Our target was a 2Fe-2S ferredoxin-type domain-containing protein from Pseudomonadota.

Target sequence: MPPLNIVTFEHNGQTIAVEPGTRLIAAARQAGIFITSDCGGAGECGKCFVTIRDAEAPTPLDLRHVPPDRLVDGARLSCQYIVRRDCSVYIPPGKRRLNRFD

Starting antibody Fv: VH: QVQLQQSGAELVRPGTSVKVSCKASGYTFTYYEMQWIKQRPGQGLEWIGVISPGEGGADYNANFKGKATLTADKSSSIVYMQLSSLTSDDSAVYFCARNSRPHWDALAYWGQGTTLTVSS VL: DVVMTQTPLSLPVSLGDQASISCSSSQSLTGVNGVSYLHWYLQKPGQSPKLLIYKASNRASGVPDRFSGSGSGTYFTLKISRVEAEDLGVYFCSQDINYLRTFGGGTKLEIK

This is the structural model for those sequences.
């Protein structure tokens, strides 16, 4: 089995181990962190972007929905971001729900 | 040119509240978080918390939960910090500061500071 | 909490001297990406802090090249190759590897 990737959530220091290929928003959900999203993960609403240290290159959906100033510093749509290695993610206050119904 | 202009010095009585403002200009207000830093003479610097004006939320250092409340007005590009139940320990200079980049990063831009004196 | 310890507390110098300020942390400041989350600020008398060095060794915009930062893990150094009058003030190191940002106690650079 391939080794798990560790996602670190910078706002509280929490970590979660996920299989390679897990979407970042799903990794957050497994850790009990519910990132705001209106489009159910389709990448069309632009509300799920978070900041990732040393983020992988932006996807076409990132380029469309994430403000250009944020892209250069690692902002990516968490619903489209595939965890391929250990990573560290900042989810700003207000973009996290206390539960999935907030 | 990024500028953070803070409200003026405050002299207040113990047990009251005060609201300090930080007006931002020169950048897109909703793209960056705003942080607050406390400096008492001889005590160095303490991080109070962070507000995301674009997302509308705030997080706090545990030492300042219940003491500080951060809010923002997007239409005026102003962040507010309210300090409650004031004591002499709250006498300090308070700075607003913005990250250099729109993530958890170094503080590249600082307001001029607001001196708060809590006196009986 | 990550405790930041600076030495010395006071550093008297003559103009033109080299100065060296040290900062240590109670835990490693190396992130999962290999970056050191350690920053240096200068607070001149009567002013707010100003960012000098970010991520251990990168000079912020407008900072002269006589300032250099180095170090990794738990030990970091700020050097000034030739001290000028405008460099006087209190230097703070700061970490942000974890959410709770903390600062060193400061080093006052002052004229002998």
């Amino acid at each position: 089995m391939p080794p798990l990737n560790i996602v670190t959530f910078e706002h509280n220091g929490q970590t979660i181990a996920v299989e390679p290929g897990t979407r970042l928003i799903a990794a957050a959900r497994q850790a009990g962190i519910f990132i705001t999203s209106d489009c159910g993960g389709a990448g069309e609403c632009g509300k799920c972007f978070v900041t990732i240290r040393d983020a992988e290159a932006p996807t076409p959906l990132d380029l469309r929905h994430v403000p250009p100033d944020r892209l250069v510093d690692g902002a990516r749509l968490s619903c489209q971001y595939i965890v391929r290695r250990d990573c560290s993610v900042y989810i700003p206050p207000g973009k996290r729900r206390l539960n999935r119904f907030d | 040119q990024v500028q953070l202009q803070q409200s003026g010095a405050e002299l207040v009585r113990p047990g009251t509240s005060v609201k300090v403002s930080c007006k931002a200009s020169g950048y897109t207000f909703t793209y960056y978080e705003m942080q607050w830093i406390k400096q008492r003479p001889g005590q160095g610097l303490e991080w109070i918390g962070v507000i995301s004006p674009g997302e509308g939320g705030a997080d706090y250092n545990a030492n300042f939960k219940g003491k500080a409340t951060l809010t923002a007005d997007k239409s005026s590009s102003i962040v507010y910090m309210q300090l409650s139940s004031l004591t002499s320990d709250d006498s300090a200079v308070y700075f607003c500061a913005r990250n250099s980049r729109p993530h958890w990063d170094a503080l590249a831009y600082w307001g001029q500071g607001t001196t708060l004196t809590v006196s009986s | 909490d990550v405790v930041m310890t600076q030495t010395p507390l006071s550093l008297p110098v003559s103009l033109g001297d080299q100065a060296s300020i040290s900062c240590s942390s109670s835990q490693s400041l190396t992130g999962v990406n290999g970056v050191s989350y350690l920053h240096w600020y200068l607070q001149k008398p009567g002013q707010s802090p100003k960012l000098l060095i970010y991520k251990a060794s990168n000079r912020a915009s407008g900072v002269p090249d006589r300032f250099s930062g180095s170090g990794s893990g738990t030990y970091f150094t700020l050097k000034i190759s030739r001290v000028e009058a405008e460099d006087l003030g209190v230097y703070f190191c700061s970490q942000d590897i974890n959410y709770l940002r903390t600062f060193g106690g400061g080093t006052k650079l002052e004229i002998k």

Every structure and binding outcome here was computed rather than measured.

## Step 1: CDR-H1

The predicted effect of H:E33D on binding was negative. H: and L: mark our heavy and light chains, each numbered sequentially, and target residues go unprefixed. H:E33 had rested against Y90, and with aspartate there was no reliable model of the complex. Since the charge was unchanged, the shorter reach may have been the trouble. The starting design remained our template, the best so far.

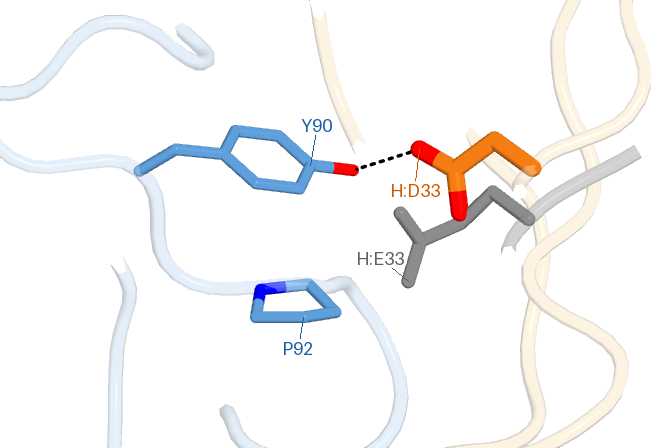
H:E33D beside target Y90 and P92, with the old side chain gray, the new one orange and target residues blue. Throughout, dashed lines are the polar contacts of just the one model drawn; a bond that most other predictions lack is treated as absent in the text.

## Step 2: CDR-H2 and CDR-L1

The H:S52D + L:N33Q + L:Y37R variant was predicted to be a weaker binder than the template. H:S52 had touched P93, L:N33 had touched D54, and L:Y37 had hydrogen-bonded to R53. The variant's placement was uncertain. An arginine facing R53 could have been repelled, though any of the three mutations might have contributed.

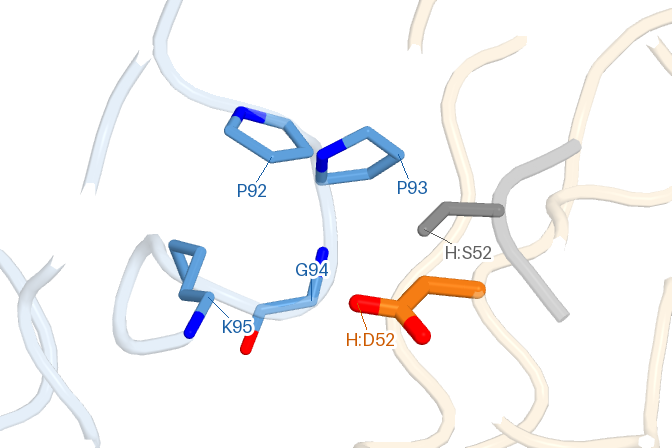
H:S52D near target P92, P93, G94 and K95.

## Step 3: CDR-H1, CDR-H3 and CDR-L1

For H:E33F + H:H103D + L:Y37W, the computed call was greatly weakened binding. No dependable structure emerged, so we could only reason from the old one. H:H103 had lain against T51 and D73, where aspartate would bring two acids together. Bulkier side chains might also have crowded Y90 and R53.

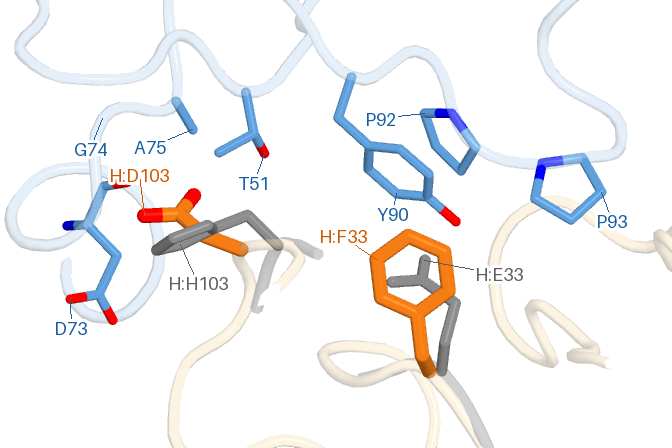
H:E33F + H:H103D laid onto the earlier pose, near target T51, D73 and Y90.

## Step 4: CDR-H3

For the H:S100G variant, predicted binding deteriorated sharply. H:S100 had made no stable contact with the target, and the glycine variant could not be placed with confidence. The contacts did not explain this loss.

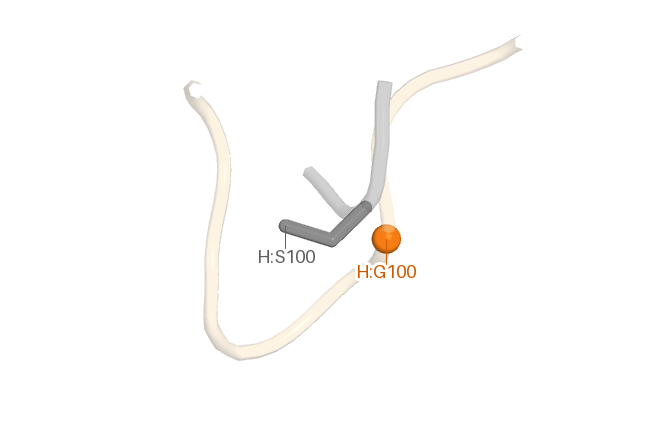
H:S100G laid onto the earlier pose, with no target residue close enough to draw.

## Step 5: CDR-H2 and CDR-H3

Following H:G57A + H:S100G + H:W104F, the antibody was expected to bind about as strongly as before, so the template stayed. H:A57 set its methyl against P93, which glycine had only grazed. H:W104 had touched Y90 and made a backbone hydrogen bond to R53, whereas H:F104 lay along T51, I52 and R53. Notice that H:S100G, so costly alone, was tolerated in this company.

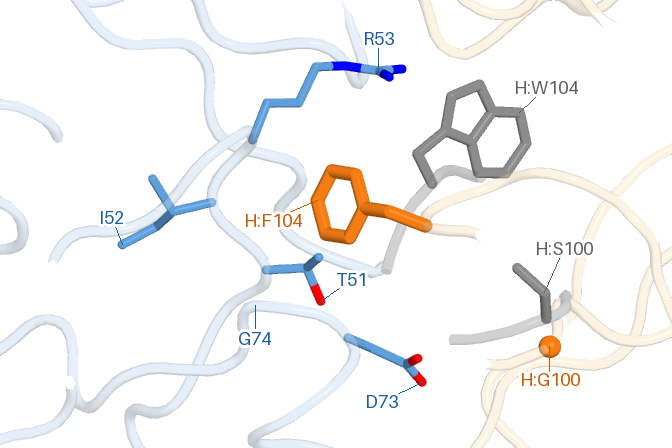
H:W104F + H:S100G near target T51, I52, R53 and D73, with the old binder laid onto the new pose.

## Step 6: CDR-H1 and CDR-H2

The modelled effect of H:Y31R + H:E55S + H:G57Y on binding was strongly negative. With no trustworthy pose, we had three suspects. Serine could not keep the salt bridge from H:E55 to K95, arginine put positive charge near R70, and tyrosine added a large ring where glycine had skimmed P93 and G94.

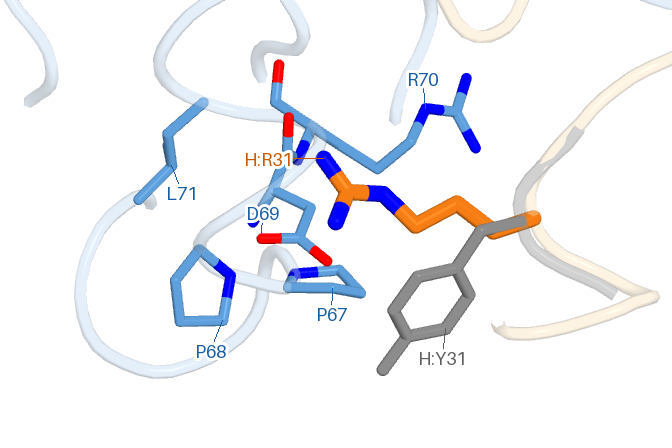
H:Y31R laid onto the earlier pose, near target P67, D69 and R70.

## Step 7: CDR-L1

The L:V32I variant was a weaker predicted binder than the template. Valine had sat against C87 and S88, and isoleucine, just one carbon larger, left the binding mode unresolved. Perhaps its particular branched shape fitted that strand poorly.

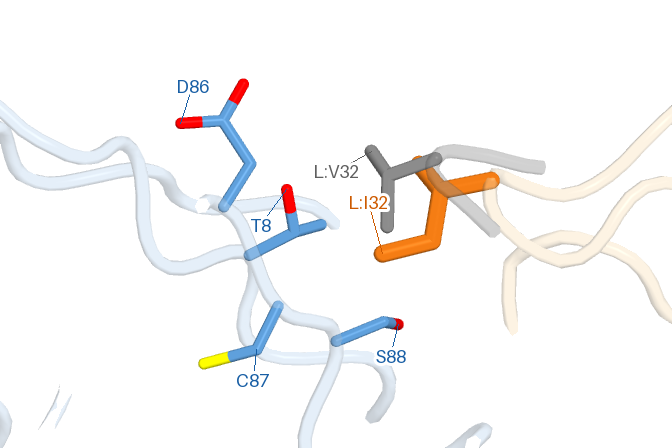
L:V32I near target T8, D86, C87 and S88.

## Step 8: CDR-H2 and CDR-L3

On H:G57F + L:D96I + L:Y99L, the computed verdict was much weaker binding. L:Y99 had leaned on H11, and L:D96 had brushed R53. The new complex was too uncertain to read, but losing an aromatic ring and a complementary charge could have hurt, as could a phenyl ring beside P93.

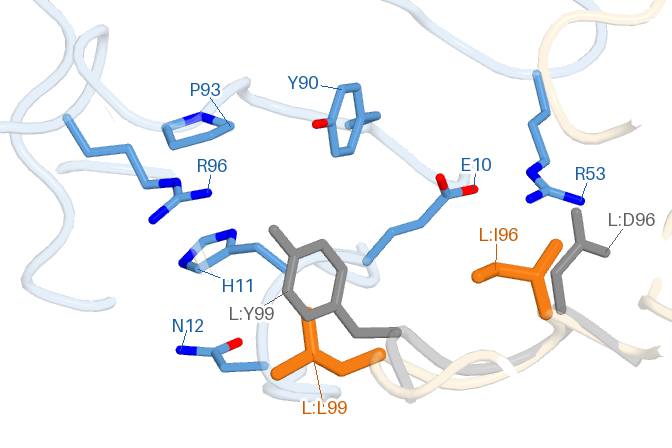
L:Y99L + L:D96I laid onto the earlier pose, near target H11, N12 and R53.

## Step 9: CDR-H3 and CDR-L1

For H:W104Y + L:G31H + L:V32F, modelled binding improved, and this variant became the template. Where glycine had made no lasting contact, L:H31 reached R53 and hydrogen-bonded to S88. L:F32 covered D86 and C87, shifting from valine's C87 and S88. H:Y104 lost tryptophan's backbone hydrogen bond but nestled against T51, R53 and Y90, while H:E33 gained a hydrogen bond to Y90. Broader coverage of these strands plausibly helped, though no single mutation could claim the credit.

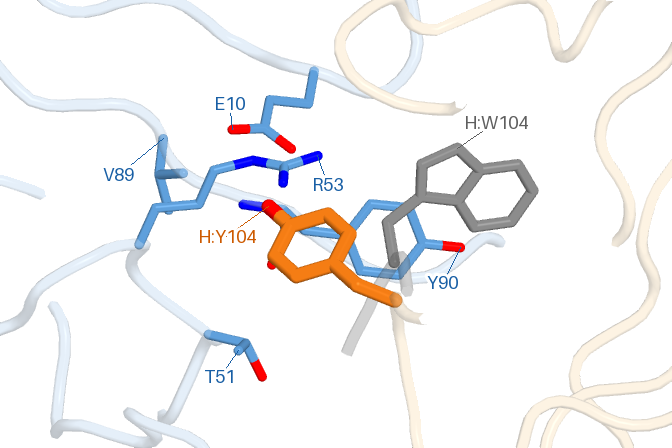
H:W104Y near target T51, R53 and Y90.

## Step 10: CDR-L1 and CDR-L3

Following L:F32L + L:Y37H + L:Y99F, the antibody was predicted to bind more weakly. L:L32 let go of D86 and C87. L:F99 kept H11 but lost N12, G13 and a backbone hydrogen bond with E10. L:H37 preserved the hydrogen bond to R53, so the thinner contacts at the other two sites seemed the likelier cause.

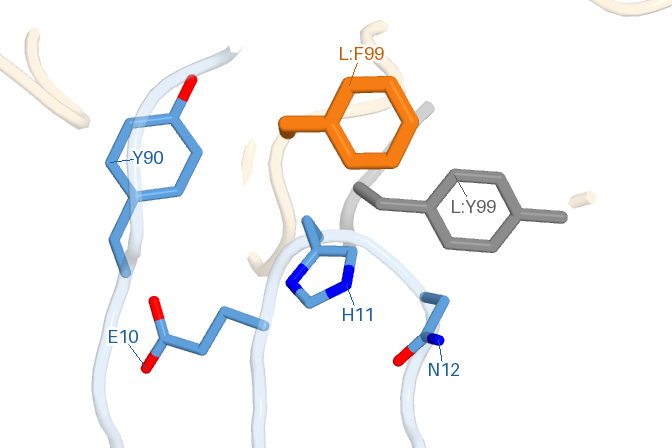
L:Y99F near target E10, H11, N12 and Y90, with the old binder laid onto the new pose.

## Step 11: The heavy-chain CDRs

The effect of H:E33Y + H:S52R + H:R101L on computed binding was severely negative. Leucine could not replace the salt bridge from H:R101 to D73. The other mutations put larger residues where H:E33 had bonded to Y90 and H:S52 had met P93. Without a credible pose, lost charge pairing and crowding remained inferences.

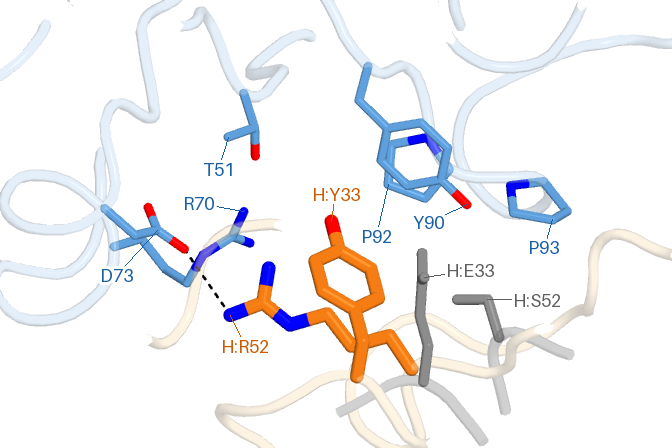
H:E33Y + H:S52R near target Y90, P92 and P93.

## Step 12: CDR-L3

The L:I97L variant was predicted to be a stronger binder, and it became the template. Isoleucine had hardly reached R53, and leucine held no steady contact at all. Elsewhere, H:Y31 gained P67 and L:N33 hydrogen-bonded to D54, while H:Y104 lost T51 and backbone bonds to R53 and E10 disappeared. The benefit was presumably indirect, perhaps through loop shape.

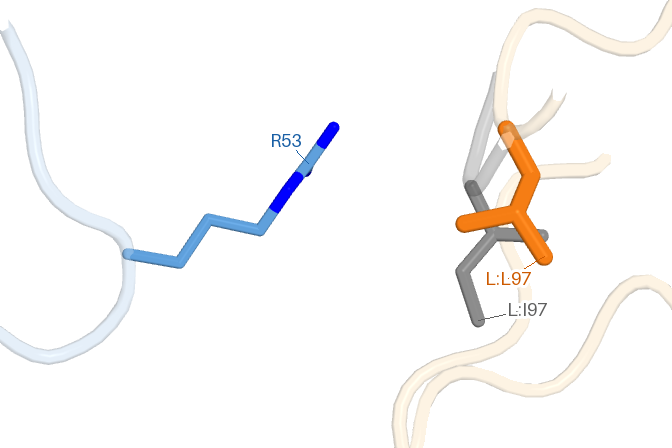
L:I97L near target R53.

## Step 13: The heavy-chain CDRs

For H:E33D + H:G57A + H:A106I, the modelled call was binding far below the template's. H:D33 only grazed Y90, where glutamate had packed, and H:Y31 lost D69 and R70. H:A57 again met P93. Neither H:A106 nor H:I106 steadily touched the target, so any harm from that added bulk was probably indirect.

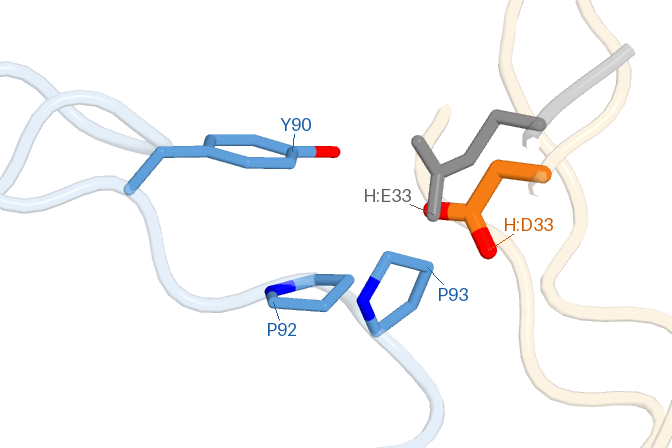
H:E33D near target Y90, P92 and P93.

## Step 14: CDR-H2, CDR-H3 and CDR-L3

For H:G57A + H:S100G + L:D96S, predicted binding improved, and all three mutations entered the template. H:A57 settled onto P93, H:G100 lightly touched D73, and L:S96 made a backbone hydrogen bond to R53, which aspartate had merely brushed. H:Y32 picked up R70, and H:E33 traded Y90 for P92. The two heavy-chain mutations had also appeared in the neutral step 5, but both the template and the third mutation differed, so we could not credit serine alone.

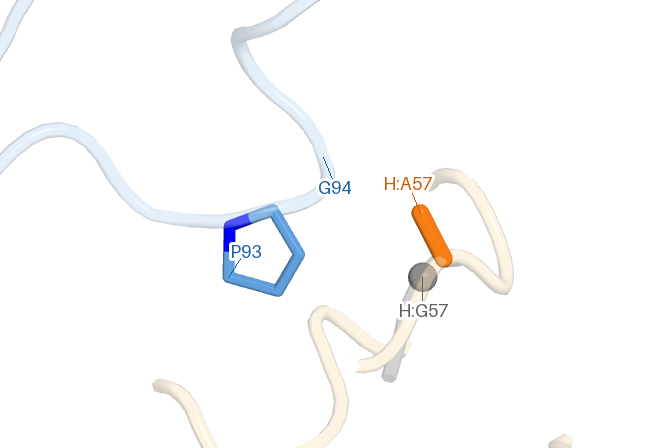
H:G57A near target P93 and G94.

## Step 15: CDR-H1, CDR-H2 and CDR-L3

Following H:E33L + H:A57Y + L:L97E, the antibody was expected to bind far more weakly. The old residues had touched P92, P93 and, faintly, R53, and the variant found no convincing pose. As in steps 6 and 8, a ring at H:57 accompanied a large loss, suggesting limited room there, although it was never tested alone.

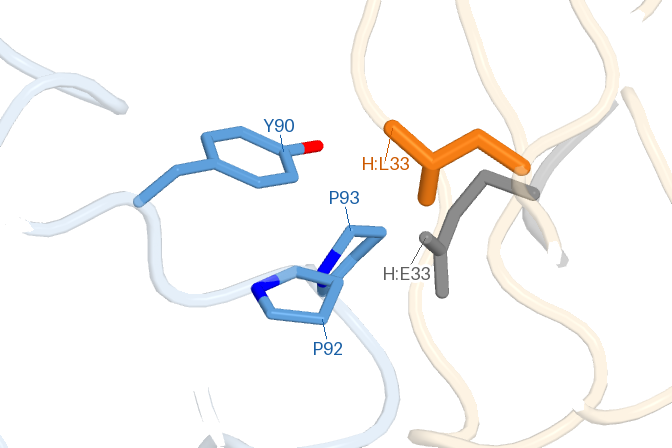
H:E33L laid onto the earlier pose, near target Y90, P92 and P93.

## Step 16: The heavy-chain CDRs

The predicted effect of H:Y32W + H:E55Y + H:Y104N was negative. H:W32 spread from R70 to D69 and D73 as well, and H:Y55 added K95 to its G94 contact. But where H:Y104 had spanned T51, R70, D73 and Y90, the small, polar asparagine kept only D73. Losing that central ring may have outweighed the gains.

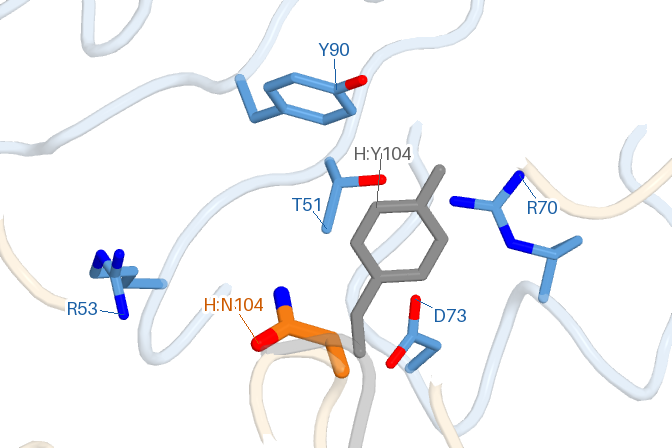
H:Y104N near target T51, R70, D73 and Y90.

## Step 17: CDR-L1

The L:Y37F variant was modelled as a weaker binder than the template. Both rings lay against R53, and tyrosine's earlier hydrogen bond to it was already absent in this template. L:N33 lost its hydrogen bond to D54, while L:L97 gained a backbone bond to R53. The hydroxyl may have helped organize this polar neighborhood.

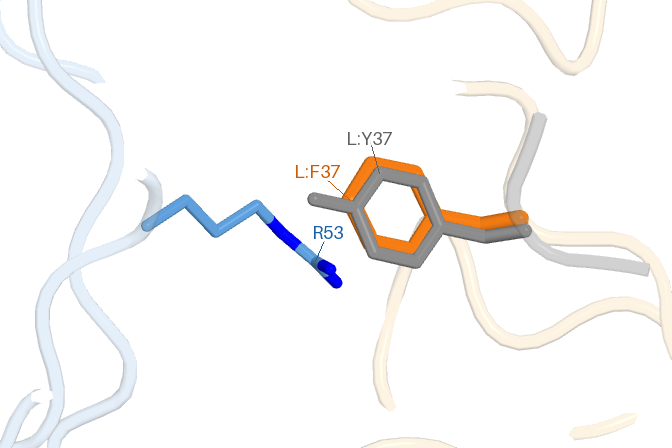
L:Y37F beside target R53.

## Step 18: CDR-H1, CDR-H3 and CDR-L3

On H:E33D + H:Y104F + L:L97I, the computed call was essentially unchanged binding, and the template stayed. H:F104 kept tyrosine's partners, suggesting that the ring mattered more than the hydroxyl. H:D33 exchanged packing on P92 for a hydrogen bond to Y90, so aspartate could reach in this setting. L:I97, like leucine, skimmed R53, and H:E55 regained its salt bridge to K95. Gains and losses may have cancelled.

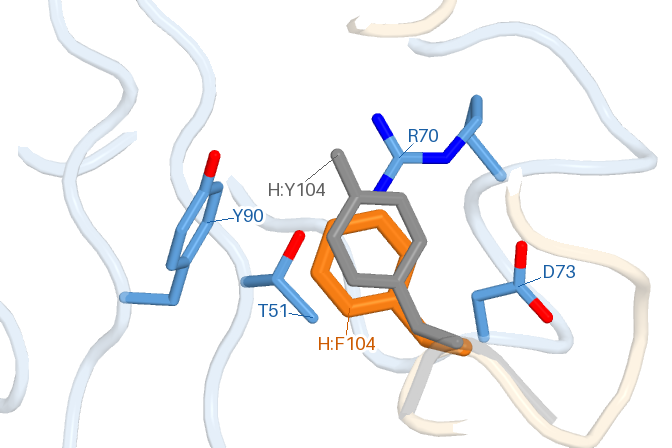
H:Y104F near target T51, R70, D73 and Y90.

## What the predictions favored

The best design came from step 14, and its predicted binding was far better than the starting antibody's. It carried H:G57A + H:S100G + H:W104Y + L:G31H + L:V32F + L:D96S + L:I97L, and its interface was modelled with confidence.

Final sequence: VH: QVQLQQSGAELVRPGTSVKVSCKASGYTFTYYEMQWIKQRPGQGLEWIGVISPGEGAADYNANFKGKATLTADKSSSIVYMQLSSLTSDDSAVYFCARNGRPHYDALAYWGQGTTLTVSS VL: DVVMTQTPLSLPVSLGDQASISCSSSQSLTHFNGVSYLHWYLQKPGQSPKLLIYKASNRASGVPDRFSGSGSGTYFTLKISRVEAEDLGVYFCSQSLNYLRTFGGGTKLEIK

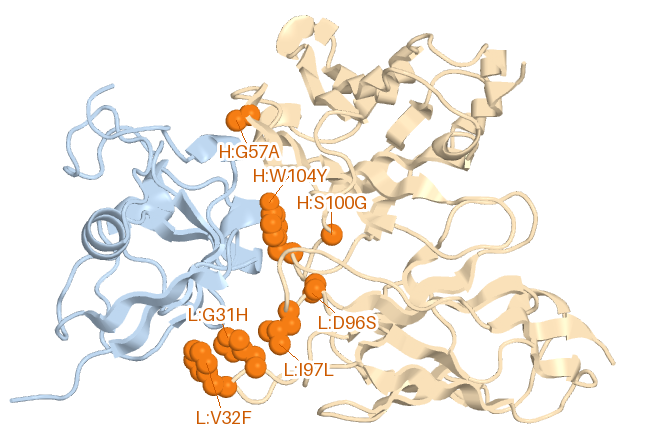
The final complex, with the target pale blue, the binder pale orange and side chains that differ from the start as orange spheres.

So what did this target want? At the center, the predictions favored tyrosine or phenylalanine at H:104, spanning T51, R70, D73 and Y90. Around P93 they favored small side chains, H:S52 and H:A57. The best design also paired charges, H:D59 with R96, H:R101 with D69 and H:D105 with R53, though none of these was tested in isolation.

On the light chain, the predictions favored a hydrogen-bonding histidine at L:31 for S88, phenylalanine at L:32 over D86 and C87, and tyrosines at L:37 against R53 and at L:99 against H11 and N12. L:N33 and L:S96 supplied hydrogen bonds to D54 and R53, and leucine at L:97 seemed to help indirectly.

They disfavored variants with bulky residues at H:52 or H:57, large hydrophobic residues in place of the acid at H:33, no ring at H:104, or like charges facing R53, R70 or D73. Most of that evidence came from combined mutations, but L:V32I and L:Y37F each lowered predicted binding alone. So did H:E33D and H:S100G, which the predictions accepted only in certain combinations.